# Fitting a minibinder to a halobacterial ester cyclase

The binding site on this ester cyclase from Halobacteria posed a mixed chemical problem. Nonpolar side chains lay across its strands, while nearby loops and helices presented charged groups and backbone atoms able to form hydrogen bonds. A binder for such a surface has to cover the greasy parts without leaving polar groups cut off from both water and a partner.

The target sequence was: MATETTEENKQRVLREFEEAWNGSDLSALDDLYAADVRIATVRTGSDDTLVSRDDLKELYSEWDDAFPDATTELHAVVAEDDAVMVWWSIHGTHEGTFRGIEPTGNHIDVEGFSYRRFDDDRIVESKDAASMAALFEQLGVELPV

The starting design, a 75-residue minibinder with three helices, was: MSRRDLSYFERLLAGLEELDAETEELVREFEREEPGNDERFADFLAPGVGPPSDPEVQRRFAEVMARVREARRRR

Folding the sequences together gives this model.
Amino acid sequence: MATETTEENKQRVLREFEEAWNGSDLSALDDLYAADVRIATVRTGSDDTLVSRDDLKELYSEWDDAFPDATTELHAVVAEDDAVMVWWSIHGTHEGTFRGIEPTGNHIDVEGFSYRRFDDDRIVESKDAASMAALFEQLGVELPV
Amino acid sequence: MSRRDLSYFERLLAGLEELDAETEELVREFEREEPGNDERFADFLAPGVGPPSDPEVQRRFAEVMARVREARRRR
């Protein structure tokens, strides 16, 4: 059963997705994230990286620039203790350069998960994972099996 | 504890970890085809890590991805 703080954290993450990802209002991150945020990485042997809110805005802008019509559909938002998990899919059309790949005009439909951990009312740790194999295949890049 | 005992939160976290592992496997496969590029490729593949600002790294990534794409078409 969620506490008031746990429910408030869930609502904060919902606002992130509604305003930043789906609303293209990156100024929303100023109210939601701590000034510096720990970004977990998938690379073996790498330490997590501490980045600024401005660095996060650049990450979001990269996706928005590449897929300007993108929408993120939320399948689940679940809070536990001081953290929130999100299960989502992103849909869009590849109309801008993404990671060096010139626009293909292809449609994407990619599943992903997000993790957000709070200290008080601010996100201090963030991790995202998407099916990058599916993404690159949908952009027309055949990857090793 | 069995998988049936996991909370919904824990099941979603496991899903995240599975996608992370998928990305790591892509990095390993790419390194086998292009030795010495794994570090730069991993940075570009990770969805939670911002793109490097260096245009030369970005151009190099696009070249490598184009070669991987071409090689796979010839399978």

All structures and changes in binding described here were computed, and none was measured in an experiment. Each trial was compared with the baseline, meaning the best design up to that point. Mutations always refer to the binder.

## Trial 1: G50L

The binder's G50, in the loop between helices 2 and 3, only grazed target L59. With leucine there, the variant outperformed the starting design in silico and became the baseline. L50 rested against target D55 and L59, so the gain probably came from covering surface that glycine, with no side chain, could hardly reach.

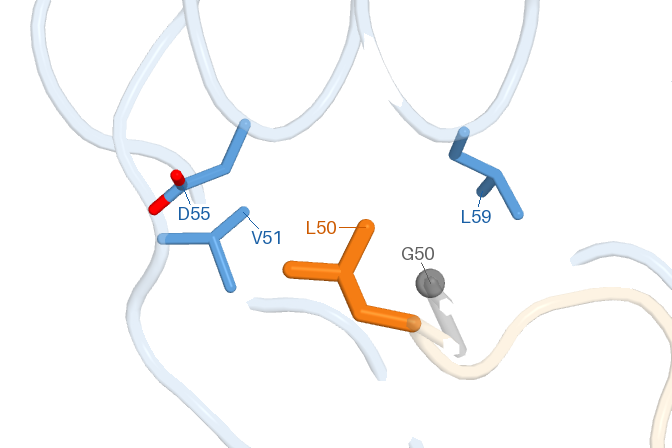
G50L is shown near target V51, D55 and L59, with the old residue in gray, the new one in orange and target residues in blue. Each close-up shows one of several predicted models, with close polar atoms joined by dashes; the text follows the consensus of the predictions, so the two can differ.

## Trial 2: E39D

In helix 2, binder E39 formed a salt bridge with target R43. Shortening it to aspartate gave a design that outperformed the baseline in silico, and the mutation was kept. A hydrogen bond involving the backbone now linked D39 to R43 in place of the salt bridge. Elsewhere, binder P47 gained a backbone hydrogen bond to target W63, so the benefit may have reflected small adjustments across the interface.

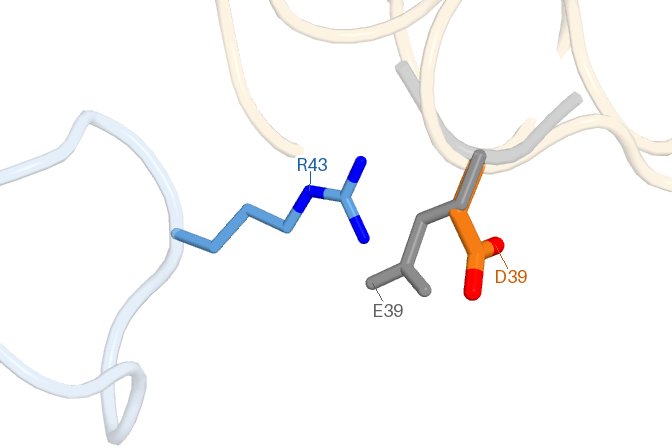
E39D is shown beside target R43.

## Trial 3: A46D

The binder's loop residue A46 touched target V42 and made a backbone hydrogen bond to target R99. Aspartate outperformed alanine in silico and was carried forward. D46 preserved both interactions and added a hydrogen bond to the backbone of V42. A short polar side chain plausibly suited this spot because it could satisfy a backbone group while adding little bulk.

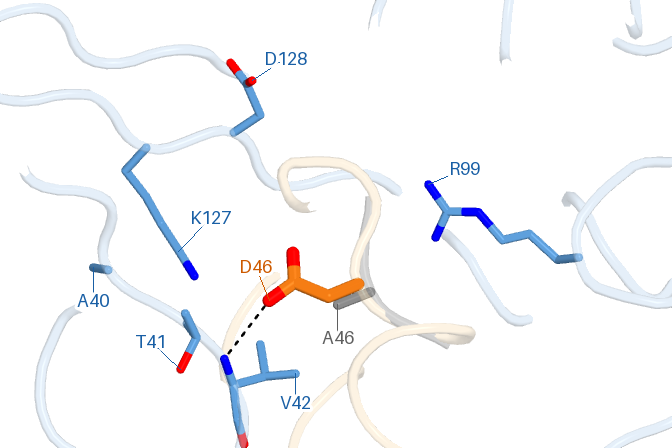
A46D is shown among target residues including V42, R99 and K127.

## Trial 4: F44R

Binder F44, in helix 2, lay against target R99 and shared a backbone hydrogen bond with it. The arginine variant underperformed by a wide margin in silico and was set aside. R44 made only glancing contact with R99. An aromatic ring can pack along an arginine, whereas another arginine brings a like charge, which may have compounded the loss of the ring.

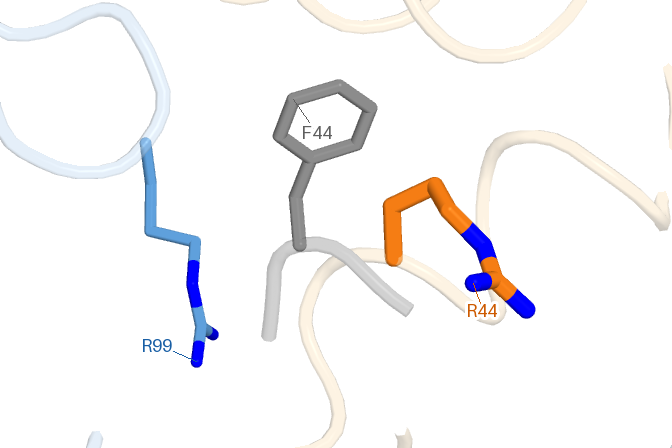
F44R is shown next to target R99.

## Trial 5: E24L and V27A

Both mutations fell in helix 1, where binder E24 contacted target V42 and binder V27 just brushed it. In silico, the pair greatly underperformed the baseline and was dropped. The variant could not be placed reliably on the target, so there were no new contacts to explain the result, and neither mutation could be blamed alone.

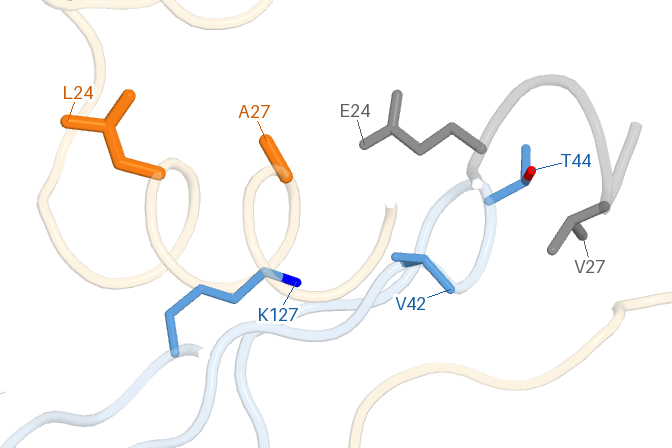
E24L and V27A are laid onto the earlier design's pose, near target V42, T44 and K127.

## Trial 6: L50G

The binder's L50, by now packed against target E58 and L59, was returned to glycine. This reversal underperformed heavily in silico, and leucine stayed. G50 merely skimmed target L59, E62 and R99. The result supported the reading of the first trial, although glycine's flexibility may also have loosened the loop.

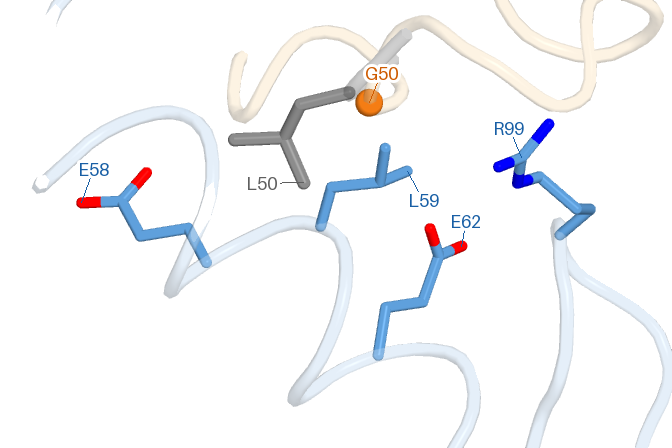
L50G is shown with target E58, L59, E62 and R99.

## Trial 7: F9A

In helix 1, binder F9 nestled among target V78, E80, A83, V84, M85 and Y115. Trimmed to alanine, it underperformed in silico, so phenylalanine was retained. A9 reached only E80, suggesting that a methyl group was too small to cover this largely nonpolar patch.

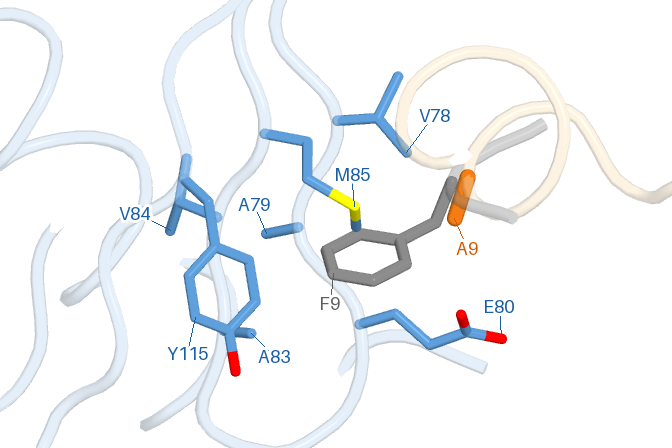
F9A is shown among target residues including V78, E80, M85 and Y115.

## Trial 8: F44N

Asparagine replaced binder F44, the helix 2 ring lying against target R99. The variant underperformed sharply in silico and was discarded. N44 kept the backbone hydrogen bond to R99 but lost the packing, and the binder shifted on the target. Since neutral asparagine and charged arginine both fared poorly, loss of the ring seemed a better shared explanation than repulsion.

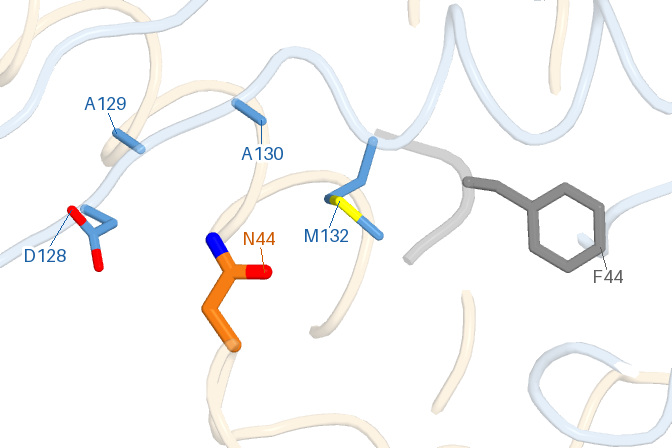
F44N is shown with the old binder laid onto the new pose, near target D128, A129, A130 and M132.

## Trial 9: L13F and D43N

Binder L13, in helix 1, touched target M85. Binder D43, in helix 2, packed against target R43, formed a salt bridge with it and made a backbone hydrogen bond to target R99. Together, the mutations strongly underperformed in silico, and neither was kept. No dependable binding pose emerged. Crowding by the larger ring and loss of the negative charge were both possible causes, but this trial could not separate them.

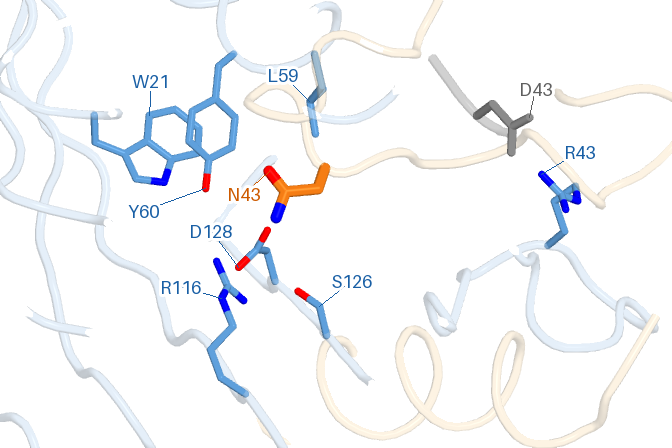
D43N is laid onto the earlier design's pose, among target residues including R43, L59, Y60 and D128.

## Trial 10: L13V and L19P

Along helix 1, binder L13 met target M85, while binder L19 covered target F113, A129, A130 and S131. This combination underperformed the baseline severely in silico and was abandoned. Its position on the target was uncertain. Proline lacks the amide hydrogen that a helix needs, and valine favors helices less than leucine does, so either mutation could have disturbed helix 1.

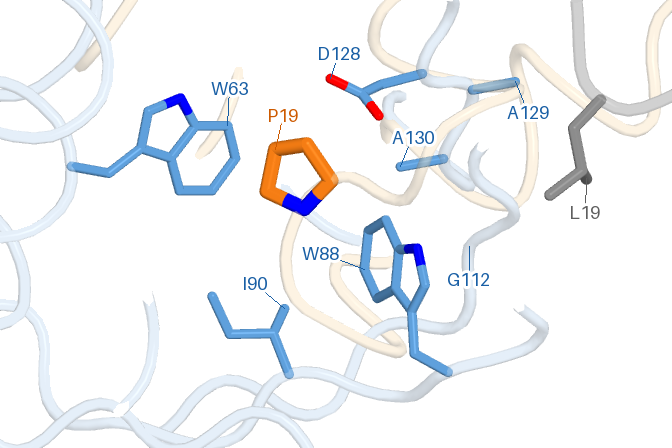
L19P is laid onto the earlier design's pose, near target residues including G112, A129 and A130.

## Trial 11: P51N

The binder's loop residue P51 sat against target E62 and R99. In silico, asparagine underperformed it by a large margin, leaving the baseline unchanged. N51 found no lasting partner on the target. Proline probably contributed both a packing surface and a backbone restraint that helped shape the loop.

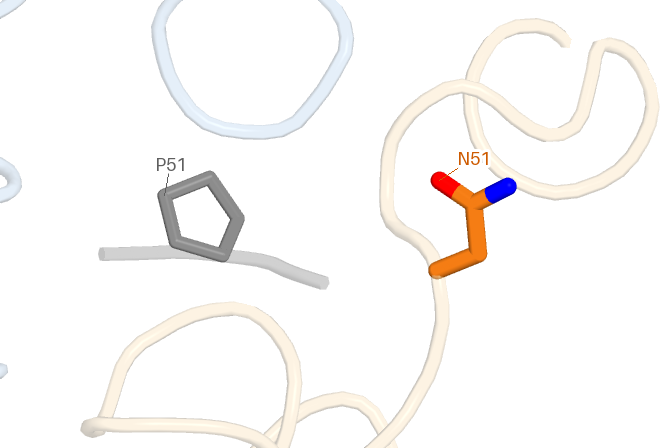
P51N is shown with the old binder laid onto the new pose and no target residue close enough to be drawn.

## Trial 12: D43Y

Tyrosine replaced binder D43, the helix 2 residue that paired with target R43 and made a backbone hydrogen bond to target R99. The resulting design greatly underperformed in silico and was not kept. Y43 preserved the bond to R99 but lost both the packing and the salt bridge with R43. A small acid apparently fitted here better than a bulky ring, even though binder D39 picked up a salt bridge to R43 in the variant.

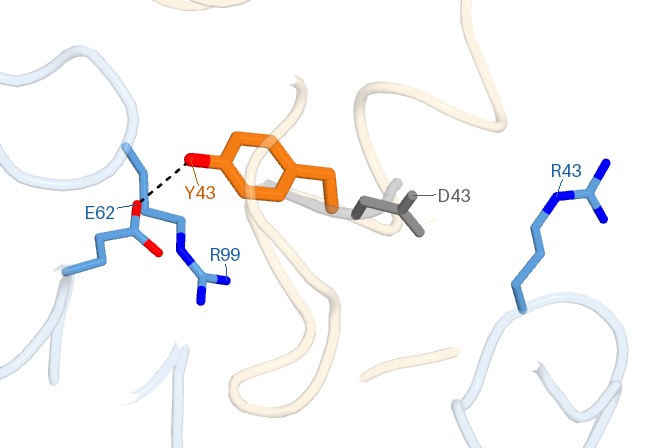
D43Y is shown with target R43, E62 and R99.

## Trial 13: E25N and D38G

Binder E25, in helix 1, scarcely reached target V145, and binder D38, in helix 2, had no consistent contact with the target. The double mutant outperformed the baseline in silico and took its place. Neither new residue engaged the target steadily.

Elsewhere, binder E22 gained a hydrogen bond to target S131, and binder L19 and L50 reached target G112 and E62, respectively. Some packing against target L143 and P144 was lost. These mixed changes did not clearly explain the gain, and the credit belonged to the pair.

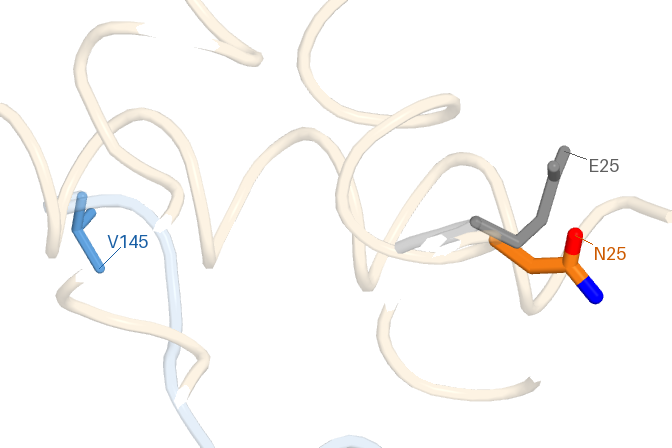
E25N is shown near target V145.

## Trial 14: L50P

In the new baseline, the binder's loop residue L50 lay across target E58, L59 and E62. Proline underperformed dramatically in silico, so leucine remained. P50 touched target D55 and L59, as leucine had in the first trial, so simply reaching that helix seemed insufficient. Leucine may have offered a combination of reach and backbone geometry that neither glycine nor proline could match.

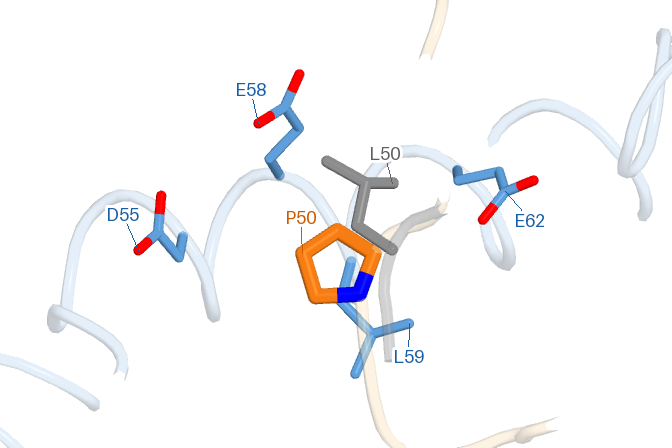
L50P is shown with target D55, E58, L59 and E62.

## Trial 15: Q58D

From helix 3, binder Q58 contacted target R99 and G100 and hydrogen-bonded to the backbone of G100. With aspartate there, the design underperformed substantially in silico and was rejected. D58 retained only the packing against G100. Aspartate is shorter than glutamine and has no side-chain amide to donate a hydrogen bond, which likely accounted for the loss.

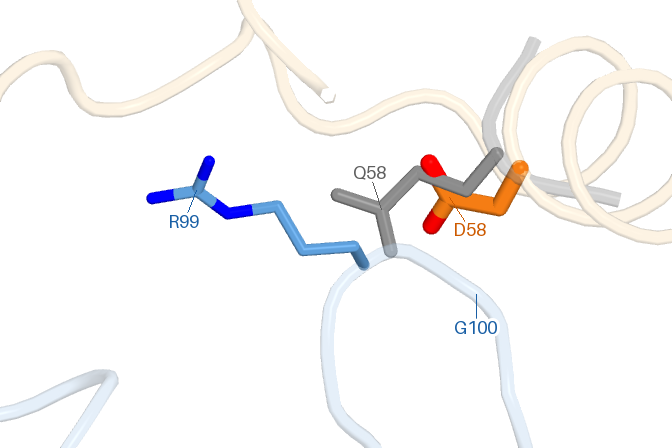
Q58D is shown beside target R99 and G100.

## Trial 16: R67L

Binder R67, also in helix 3, leaned on target L143. The leucine variant roughly matched the baseline in silico and was not adopted. L67 still touched L143, suggesting that the contact relied on the hydrocarbon portion of either side chain and had little need of a charge.

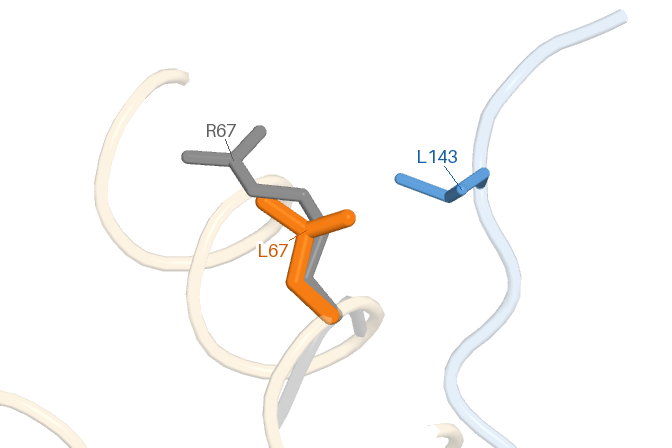
R67L is shown next to target L143.

## Trial 17: D46W

The binder's loop residue D46 touched target V42, hydrogen-bonded to its backbone and made a backbone hydrogen bond to target R99. Tryptophan underperformed aspartate by a wide margin in silico and was dropped. W46 packed instead against target L59, Y60 and W63, and the binder shifted, also losing the backbone hydrogen bonds from its D43 to target R99 and from its P47 to target W63. The large ring probably found room at the expense of this polar network.

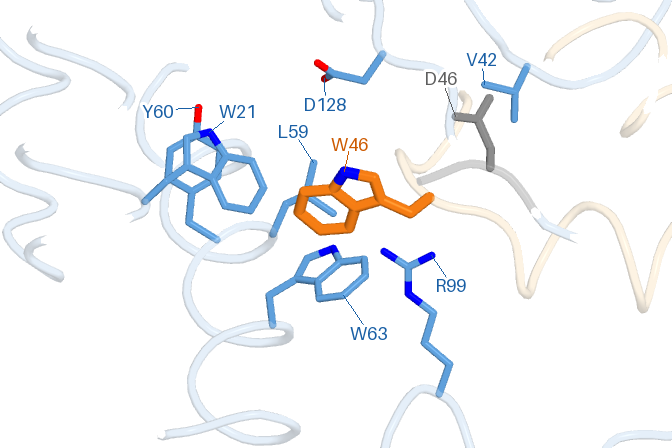
D46W is shown among target residues including V42, L59, Y60, W63 and R99.

## Trial 18: L16K

In helix 1, binder L16 was surrounded by target M85, F113, S114, K127 and A129. Introducing lysine made the design underperform severely in silico, and the baseline stood. No reliable arrangement of the complex was predicted. A likely cause was the cost of burying a positive charge in a mostly nonpolar site, close to the like charge of target K127.

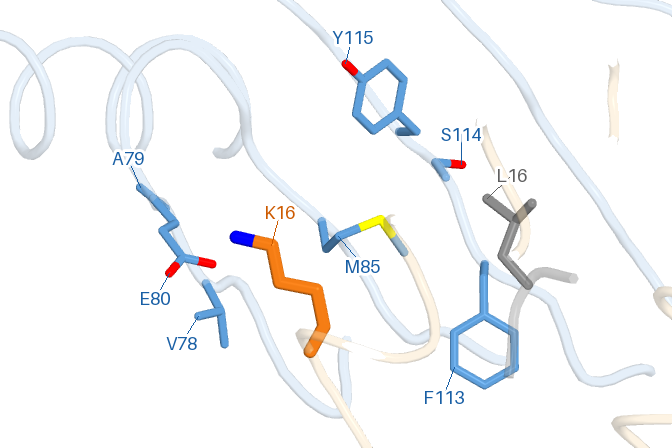
L16K is laid onto the earlier design's pose, near target residues including M85, F113, S114 and Y115.

## The design with E25N, D38G, E39D, A46D and G50L

The best design of the series was the one from trial 13, which far outperformed the start in silico and had a confidently predicted interface.

Its sequence was: MSRRDLSYFERLLAGLEELDAETENLVREFEREEPGNGDRFADFLDPGVLPPSDPEVQRRFAEVMARVREARRRR

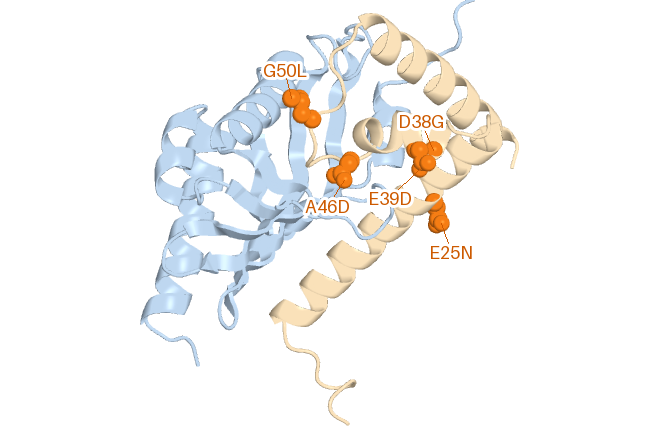
The whole final complex is shown with the target in pale blue, the binder in pale orange and the side chains that differ from the start as orange spheres.

## What this target wants from a binder

Along the target's strands, the predictions favored a nonpolar face on binder helix 1, built from F9, L12, L13, L16 and L19. Single mutations supported a large ring at position 9 and an uncharged, greasy side chain at 16. Positions 13 and 19 were changed only in pairs, and 12 was untested, so their needs were less certain.

Around target V42, R43, R99 and G100, the predictions favored a closely fitted mix of packing and hydrogen bonds. On the binder, this meant aspartates at 39, 43 and 46, phenylalanine at 44, proline at 51 and glutamine at 58. Leucine was preferred at 50, against the target helix bearing L59. Position 67 accepted arginine or leucine, while N25 and G38 helped as a pair for unclear reasons.

For stronger predicted binding, the changes to avoid were shrinking F9, putting a charge at 16, replacing F44 or P51 with a polar residue, forcing large rings into 43 or 46, using glycine or proline at 50, and shortening Q58 to an acid.